Scientist: The surface our nanobody covers is a mostly helical face of a bAvd-like domain-containing protein from Desulfobacterales, mixing hydrophobic and polar side chains. Both chains are numbered sequentially, without antibody numbering.

Target: MAKYEHLPIYKKAFELNVYFETIVRGFSRYHKYSLGTELRTSARDAVQLIIRANNTRDKNPILLELREHLEKIKLTIRLCKEVKAFNNFNSFQVAFNLVSDISRQNEGWLKSLRLKKQ

Starting nanobody: QVQLQESGGGLVQAGGSLRLSCAASGTSFSIYVAGWYRQAPGKEREFVATILLSGVTFYADSVKGRFTISRDNAKNTVYLQMNSLKPEDTAVYYCAVQLLGIPSLEYWGQGTQVTVSS

Predicted structure:
Amino acid sequence: MAKYEHLPIYKKAFELNVYFETIVRGFSRYHKYSLGTELRTSARDAVQLIIRANNTRDKNPILLELREHLEKIKLTIRLCKEVKAFNNFNSFQVAFNLVSDISRQNEGWLKSLRLKKQ
Amino acid sequence: QVQLQESGGGLVQAGGSLRLSCAASGTSFSIYVAGWYRQAPGKEREFVATILLSGVTFYADSVKGRFTISRDNAKNTVYLQMNSLKPEDTAVYYCAVQLLGIPSLEYWGQGTQVTVSS
């Protein structure tokens, strides 16, 4: 088992990937290959950034990149709601809660790095 | 035909407790994701709690520490334990589920009234 698989932020980002793969199967054809692809790809990129941060000594630049990336994912989720790519209210709420939790954990990780340098 | 049966609502004094149940029947598919939502008269429906098949949970800030969502997969049932109830919690409570085999579809219960008197 790889070291990063124990990280709470990794577990949550993996759950986000599973959720997006699952719900995008039900998107209309128009949205599946546009916003749906964006959701799935961006969720994978978030996991890769977490893995890279775990494997890199200077983590701060990577976690700042992840912060910006997570804000983009939140925007895409809101867009999916507005254009009704999400067919139901629960899917938006679950998606947003997952990304928000990952964001909170990323901020905690950034804070811990700052405190260790003191 | 997929049916959600909600139960456990009622009248309770402030500080009291209630346990809501939502059972899925008429399907061989397990609950994938479930949520509780509530709506007071003249207000918009608001998010209360979510539980994923993995066991991950989320709560609205207004209920954190007082409400606990749980699931019994053998019974295909989701629960909301509501403690330290306040008059502000008075609403019709709805469960919403996504089933494992058809996660893009969302099923709603008919709602159960919770009334908290001061």

Colleague: All structures and binding effects here are computed, not measured, and may be mistaken. Each mutant is compared with the parent sequence, the best nanobody so far.

Scientist: Binder L52, in CDR2, rests against target E15. Can you tell me whether L52F improves affinity?

Colleague: Yes, predicted affinity improves greatly, and this becomes the parent sequence. The ring keeps E15 and reaches target Y19, V94 and L98, probably filling a hydrophobic patch that leucine leaves open. Binder Y32 and the T57 backbone also gain hydrogen bonds to target E15 and K12, respectively.

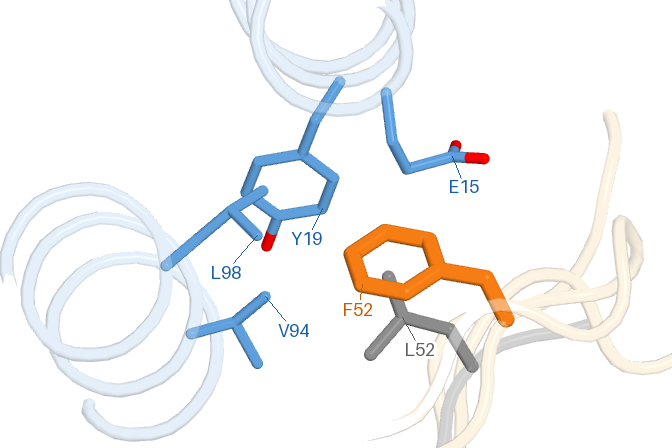
L52F beside target E15, Y19, V94 and L98, with the old side chain gray, the new one orange and target residues blue. The close-ups each come from a single predicted structure, whose polar contacts are dashed; the description keeps to bonds found in a majority of the models.

Scientist: Binder Q98, in CDR3, hydrogen-bonds to target Y19, N90 and S91. Evaluate Q98H.

Colleague: Predicted affinity decreases. Histidine keeps the bonds to Y19 and N90 but loses S91, perhaps because a rigid ring cannot reach all three.

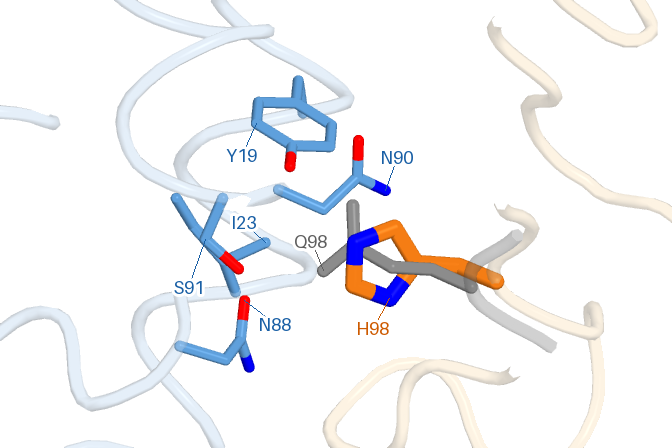
Q98H with target Y19, N90 and S91.

Scientist: Binder V56, in CDR2, contacts target K12 and E15. Suppose I say that V56L with Q98E, at that same glutamine, impairs recognition. True?

Colleague: True, the modelled impairment is large. Leucine touches only E15, and glutamate bonds only to Y19. Unlike glutamine, charged glutamate cannot donate hydrogen bonds, which may matter, though either mutation could be responsible.

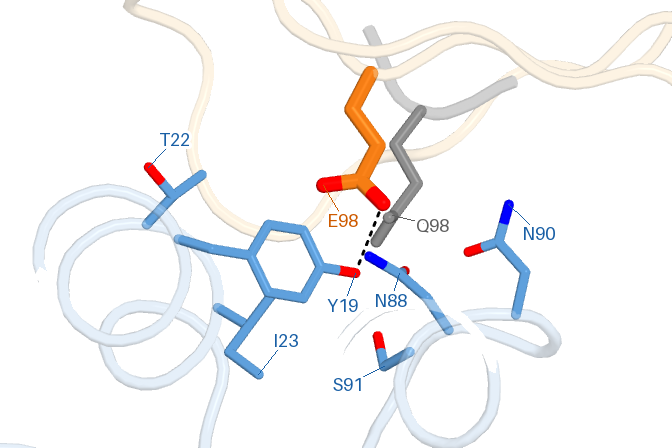
Q98E with target Y19, N90 and S91.

Scientist: The backbone of binder T57, in CDR2, bonds to target K12, while CDR3's L105 grazes target N88. Is the T57I and L105D mutant a poorer binder?

Colleague: Yes, far poorer in the prediction. Neither new residue holds a steady contact. Losing a backbone bond suggests a loop shift, but I cannot separate the two effects.

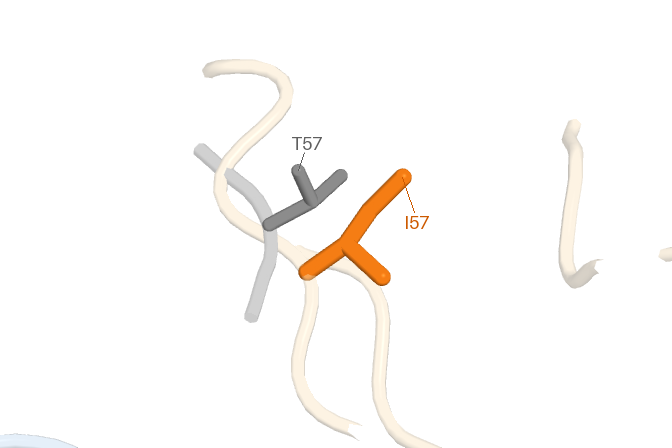
T57I, with no target residue close enough to draw.

Scientist: Binder E106, in CDR3, lies against target N88, F89 and N90, bonding to the backbone of the last two. Does E106L, with F52A on the hydrophobic patch, improve complementarity?

Colleague: No, predicted binding worsens sharply, and no reliable complex emerges. Alanine removes the ring and leucine cannot make glutamate's hydrogen bonds, so two anchors are probably lost together.

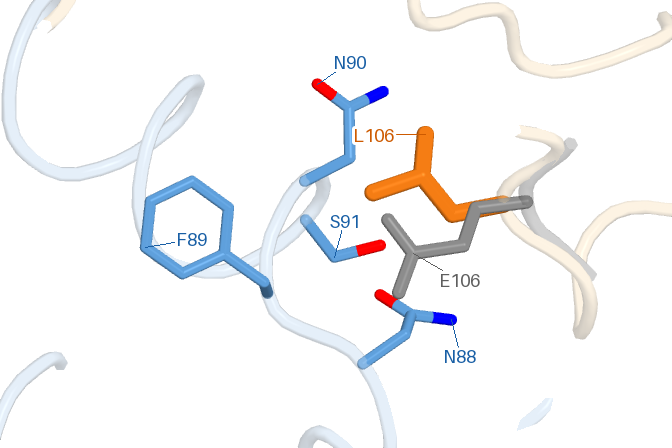
E106L overlaid on the parent pose, with target N88, F89 and N90.

Scientist: Binder S54, in CDR2, hydrogen-bonds to target E15, which F52 also touches. Would F52Y with S54T be a gain or a loss?

Colleague: A large predicted loss, with the binder's placement uncertain. The added hydroxyl or the added methyl might crowd this spot.

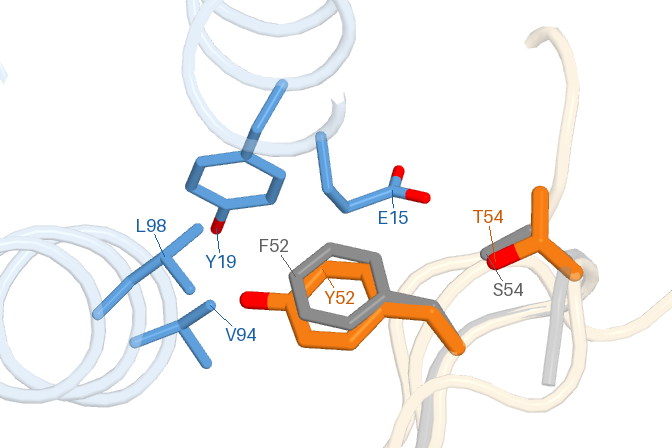
F52Y and S54T overlaid on the parent pose, with target E15, Y19, V94 and L98.

Scientist: Does changing only that E15-bonded serine, with S54G, improve affinity?

Colleague: No, predicted affinity drops steeply, with no dependable pose. Glycine removes the hydroxyl and loosens the backbone, and either could unsettle the loop.

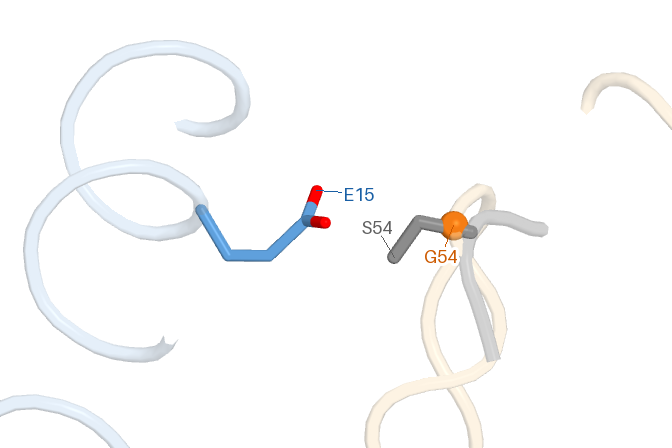
S54G overlaid on the parent pose, with target E15.

Scientist: Binder F58, in CDR2, sits on target N97 and L98. Evaluate F58T together with S54K, again replacing the serine at E15.

Colleague: Computed affinity decreases greatly, and the docking is unresolved. Lysine could pair with E15 in principle but may be too long, while threonine offers L98 less hydrophobic surface.

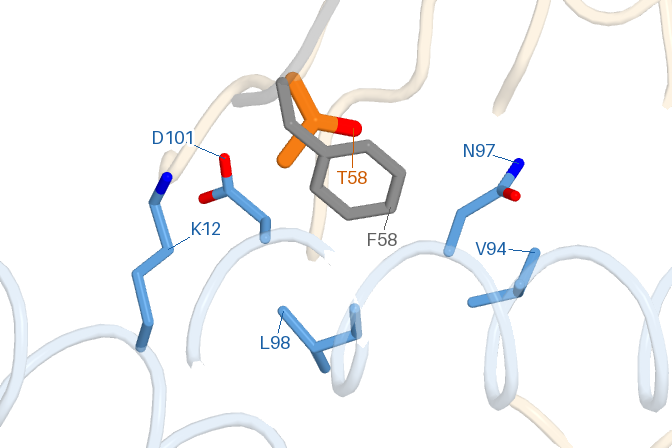
F58T overlaid on the parent pose, with target N97, L98 and D101.

Scientist: Binder Y32, in CDR1, bonds to target E15 and leans on Y19 and T22. Is it true that Y32M would impair recognition?

Colleague: True, and severely, according to the prediction. Methionine still touches Y19 and T22 but loses the E15 bond. A flexible chain may replace the flat ring poorly.

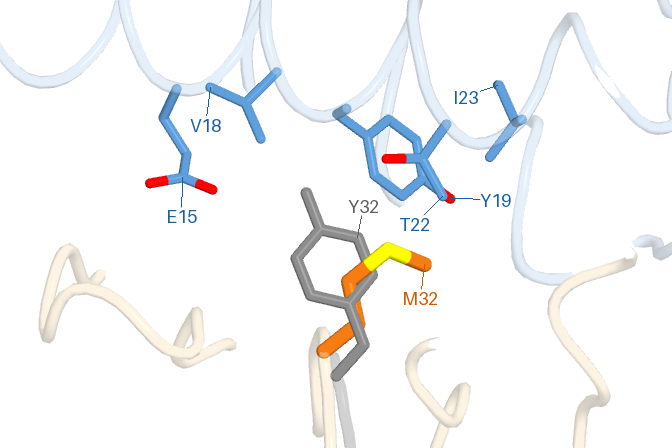
Y32M with target E15, Y19 and T22.

Scientist: Binder F52 covers target E15, Y19, V94 and L98. Is the F52R mutant a poorer binder?

Colleague: Yes, it is predicted to be much poorer, without a credible pose. Even with E15 nearby, a charge probably suits the hydrophobic patch badly.

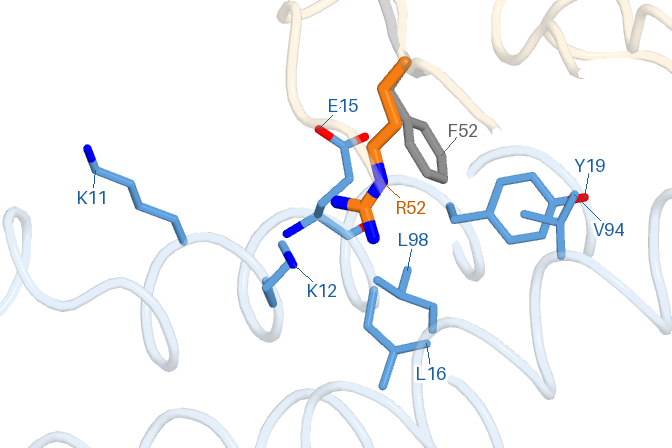
F52R overlaid on the parent pose, with target E15, Y19, V94 and L98.

Scientist: Does F52L on that patch, with F58Y over target N97 and L98, improve complementarity?

Colleague: No, modelled binding worsens greatly, and no clear arrangement appears. Restoring leucine presumably surrenders the earlier gain, so tyrosine's own effect is unknown.

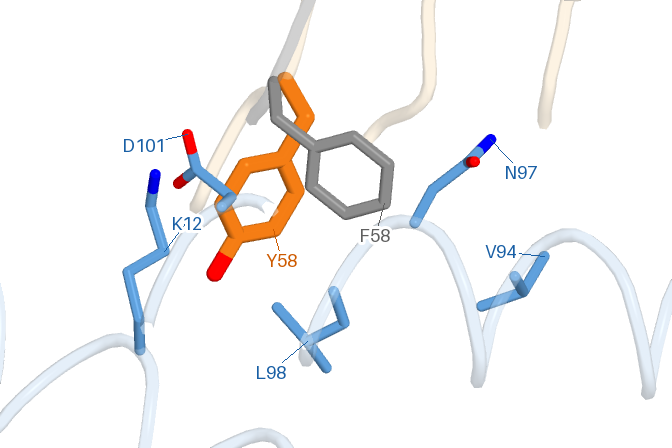
F58Y overlaid on the parent pose, with target N97, L98 and D101.

Scientist: Would F52H, putting a different ring against target Y19, V94 and L98, be a gain or a loss?

Colleague: A heavy predicted loss, with no trustworthy complex. Histidine is smaller and more polar, so a ring alone seems insufficient.

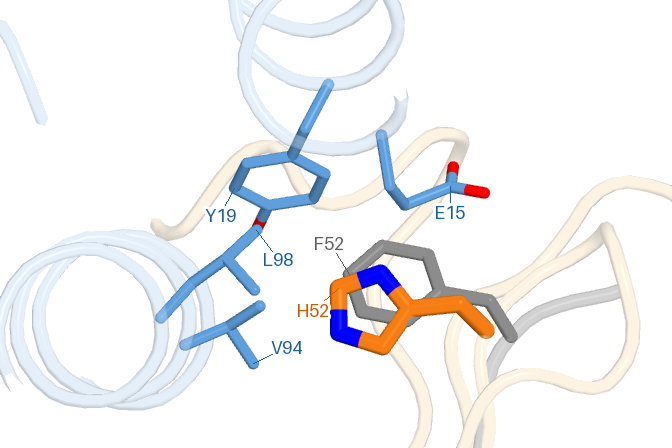
F52H overlaid on the parent pose, with target E15, Y19, V94 and L98.

Scientist: Binder L105 only brushes target N88. Can you tell me whether L105I improves affinity?

Colleague: No, predicted affinity drops sharply. Isoleucine makes no steady contact, and the bonds from binder T57 to target K12 and binder Q98 to target S91 disappear. The local contacts hardly explain this; branching near the backbone might reshape CDR3.

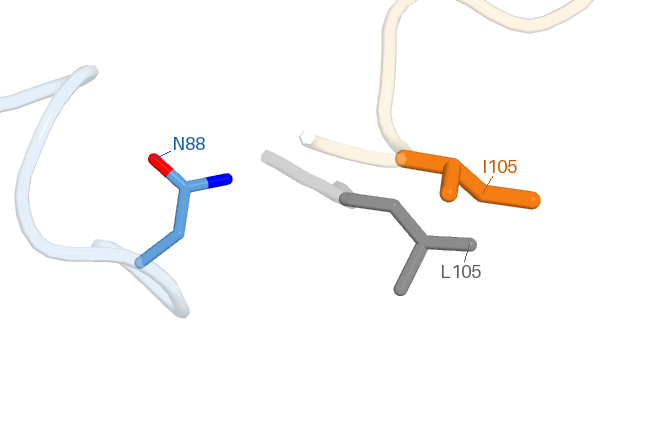
L105I with target N88.

Scientist: Next door, binder S104 touches target G26 and bonds through its backbone to N88. Evaluate S104P with L105Y.

Colleague: Predicted affinity decreases. Proline keeps both contacts and adds target T22, which binder P103 loses, while tyrosine still only skims N88. Such small contact changes leave the cause unclear.

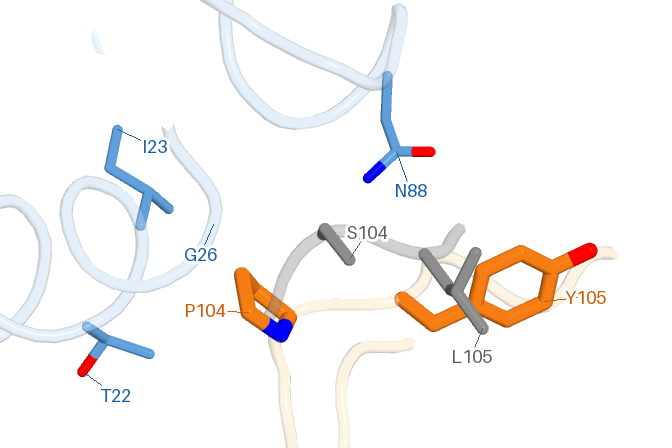
S104P and L105Y with target T22, G26 and N88.

Scientist: Binder F58 rests on target N97 and L98, and binder E106 grips the backbone of target F89 and N90. Is it true that F58I with E106D would impair recognition?

Colleague: Not true; predicted recognition improves, and this becomes the parent sequence. Isoleucine contacts target L98 and D101. Aspartate keeps both backbone bonds and adds a bond to N88, although binder Y32 loses its bond to E15. The shorter acid may fit more snugly, but either mutation could supply the gain.

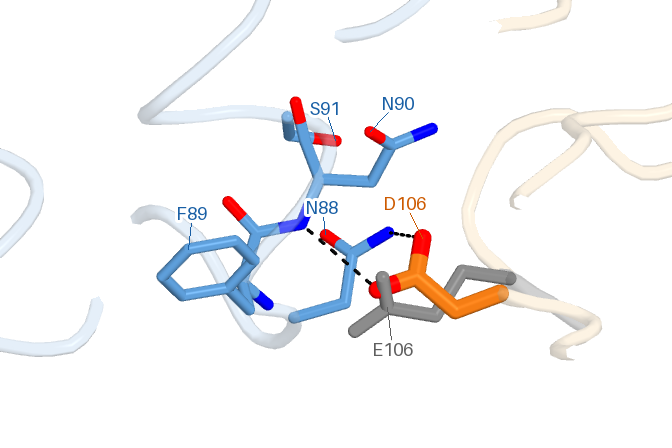
E106D with target N88, F89 and N90.

Scientist: Binder F52 still covers target E15, Y19, V94 and L98. Is the F52K mutant a poorer binder?

Colleague: Yes, far poorer as computed, with no convincing placement. Like arginine, lysine probably puts charge where hydrophobic packing is needed.

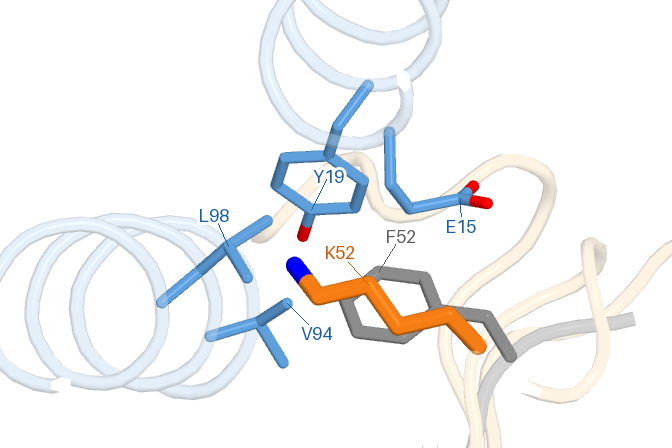
F52K overlaid on the parent pose, with target E15, Y19, V94 and L98.

Scientist: Binder Y59, in CDR2, has only glancing contact with target R104. Does Y59L improve complementarity?

Colleague: No, predicted binding is essentially unchanged, so the parent sequence stays. Leucine makes no steady contact, suggesting the tyrosine contributes little.

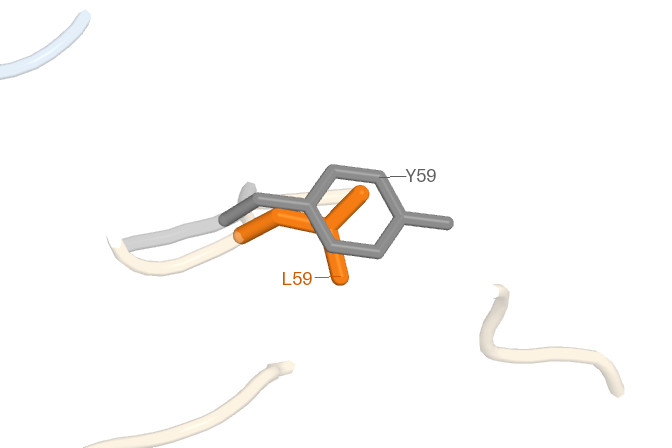
Y59L, with no target residue close enough to draw.

Scientist: Would F52S, replacing the ring against target Y19, V94 and L98, be a gain or a loss?

Colleague: A large predicted loss, with the pose undetermined. Small, polar serine likely leaves the patch uncovered.

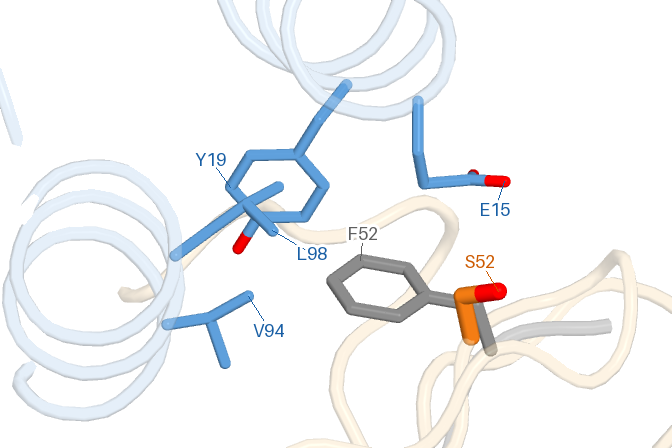
F52S overlaid on the parent pose, with target E15, Y19, V94 and L98.

Scientist: Binder Q98 now bonds to target Y19 and S91 and lies against N90. Does Q98A improve affinity?

Colleague: No, predicted affinity drops. Alanine scarcely reaches N90, and binder D106 loses its bond to the target F89 backbone. Glutamine seems to support the surrounding polar network.

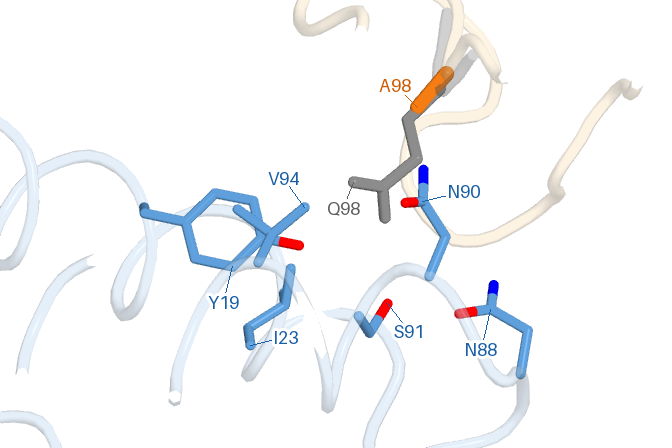
Q98A with target Y19, N90 and S91.

Scientist: Which design is best overall?

Colleague: The one carrying L52F, F58I and E106D. It is predicted to bind far better than the start, with a confidently modelled interface.

Final nanobody: QVQLQESGGGLVQAGGSLRLSCAASGTSFSIYVAGWYRQAPGKEREFVATIFLSGVTIYADSVKGRFTISRDNAKNTVYLQMNSLKPEDTAVYYCAVQLLGIPSLDYWGQGTQVTVSS

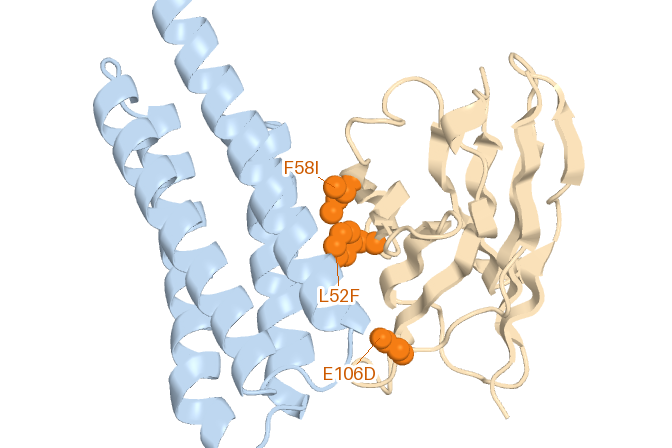
The final complex, with the target pale blue, the binder pale orange and side chains differing from the start as orange spheres.

Scientist: So what does this target want from a binder?

Colleague: The predictions favor phenylalanine at binder position 52, covering target Y19, V94 and L98. Around it, they favor S54 bonding to target E15, Y32 against target Y19 and T22, and Q98 bridging target Y19 and S91. An acid at binder 106 suits the target backbone at F89 and N90, and a hydrophobic residue at binder 58 suits target L98, with aspartate and isoleucine favored as a pair.

Binder position 59 tolerates leucine. The predictions argue against small, polar or charged residues at 52, against removing the hydrogen-bonding side chains at 54 and 98, and against assuming that binder L105 is free to change because it makes so little contact.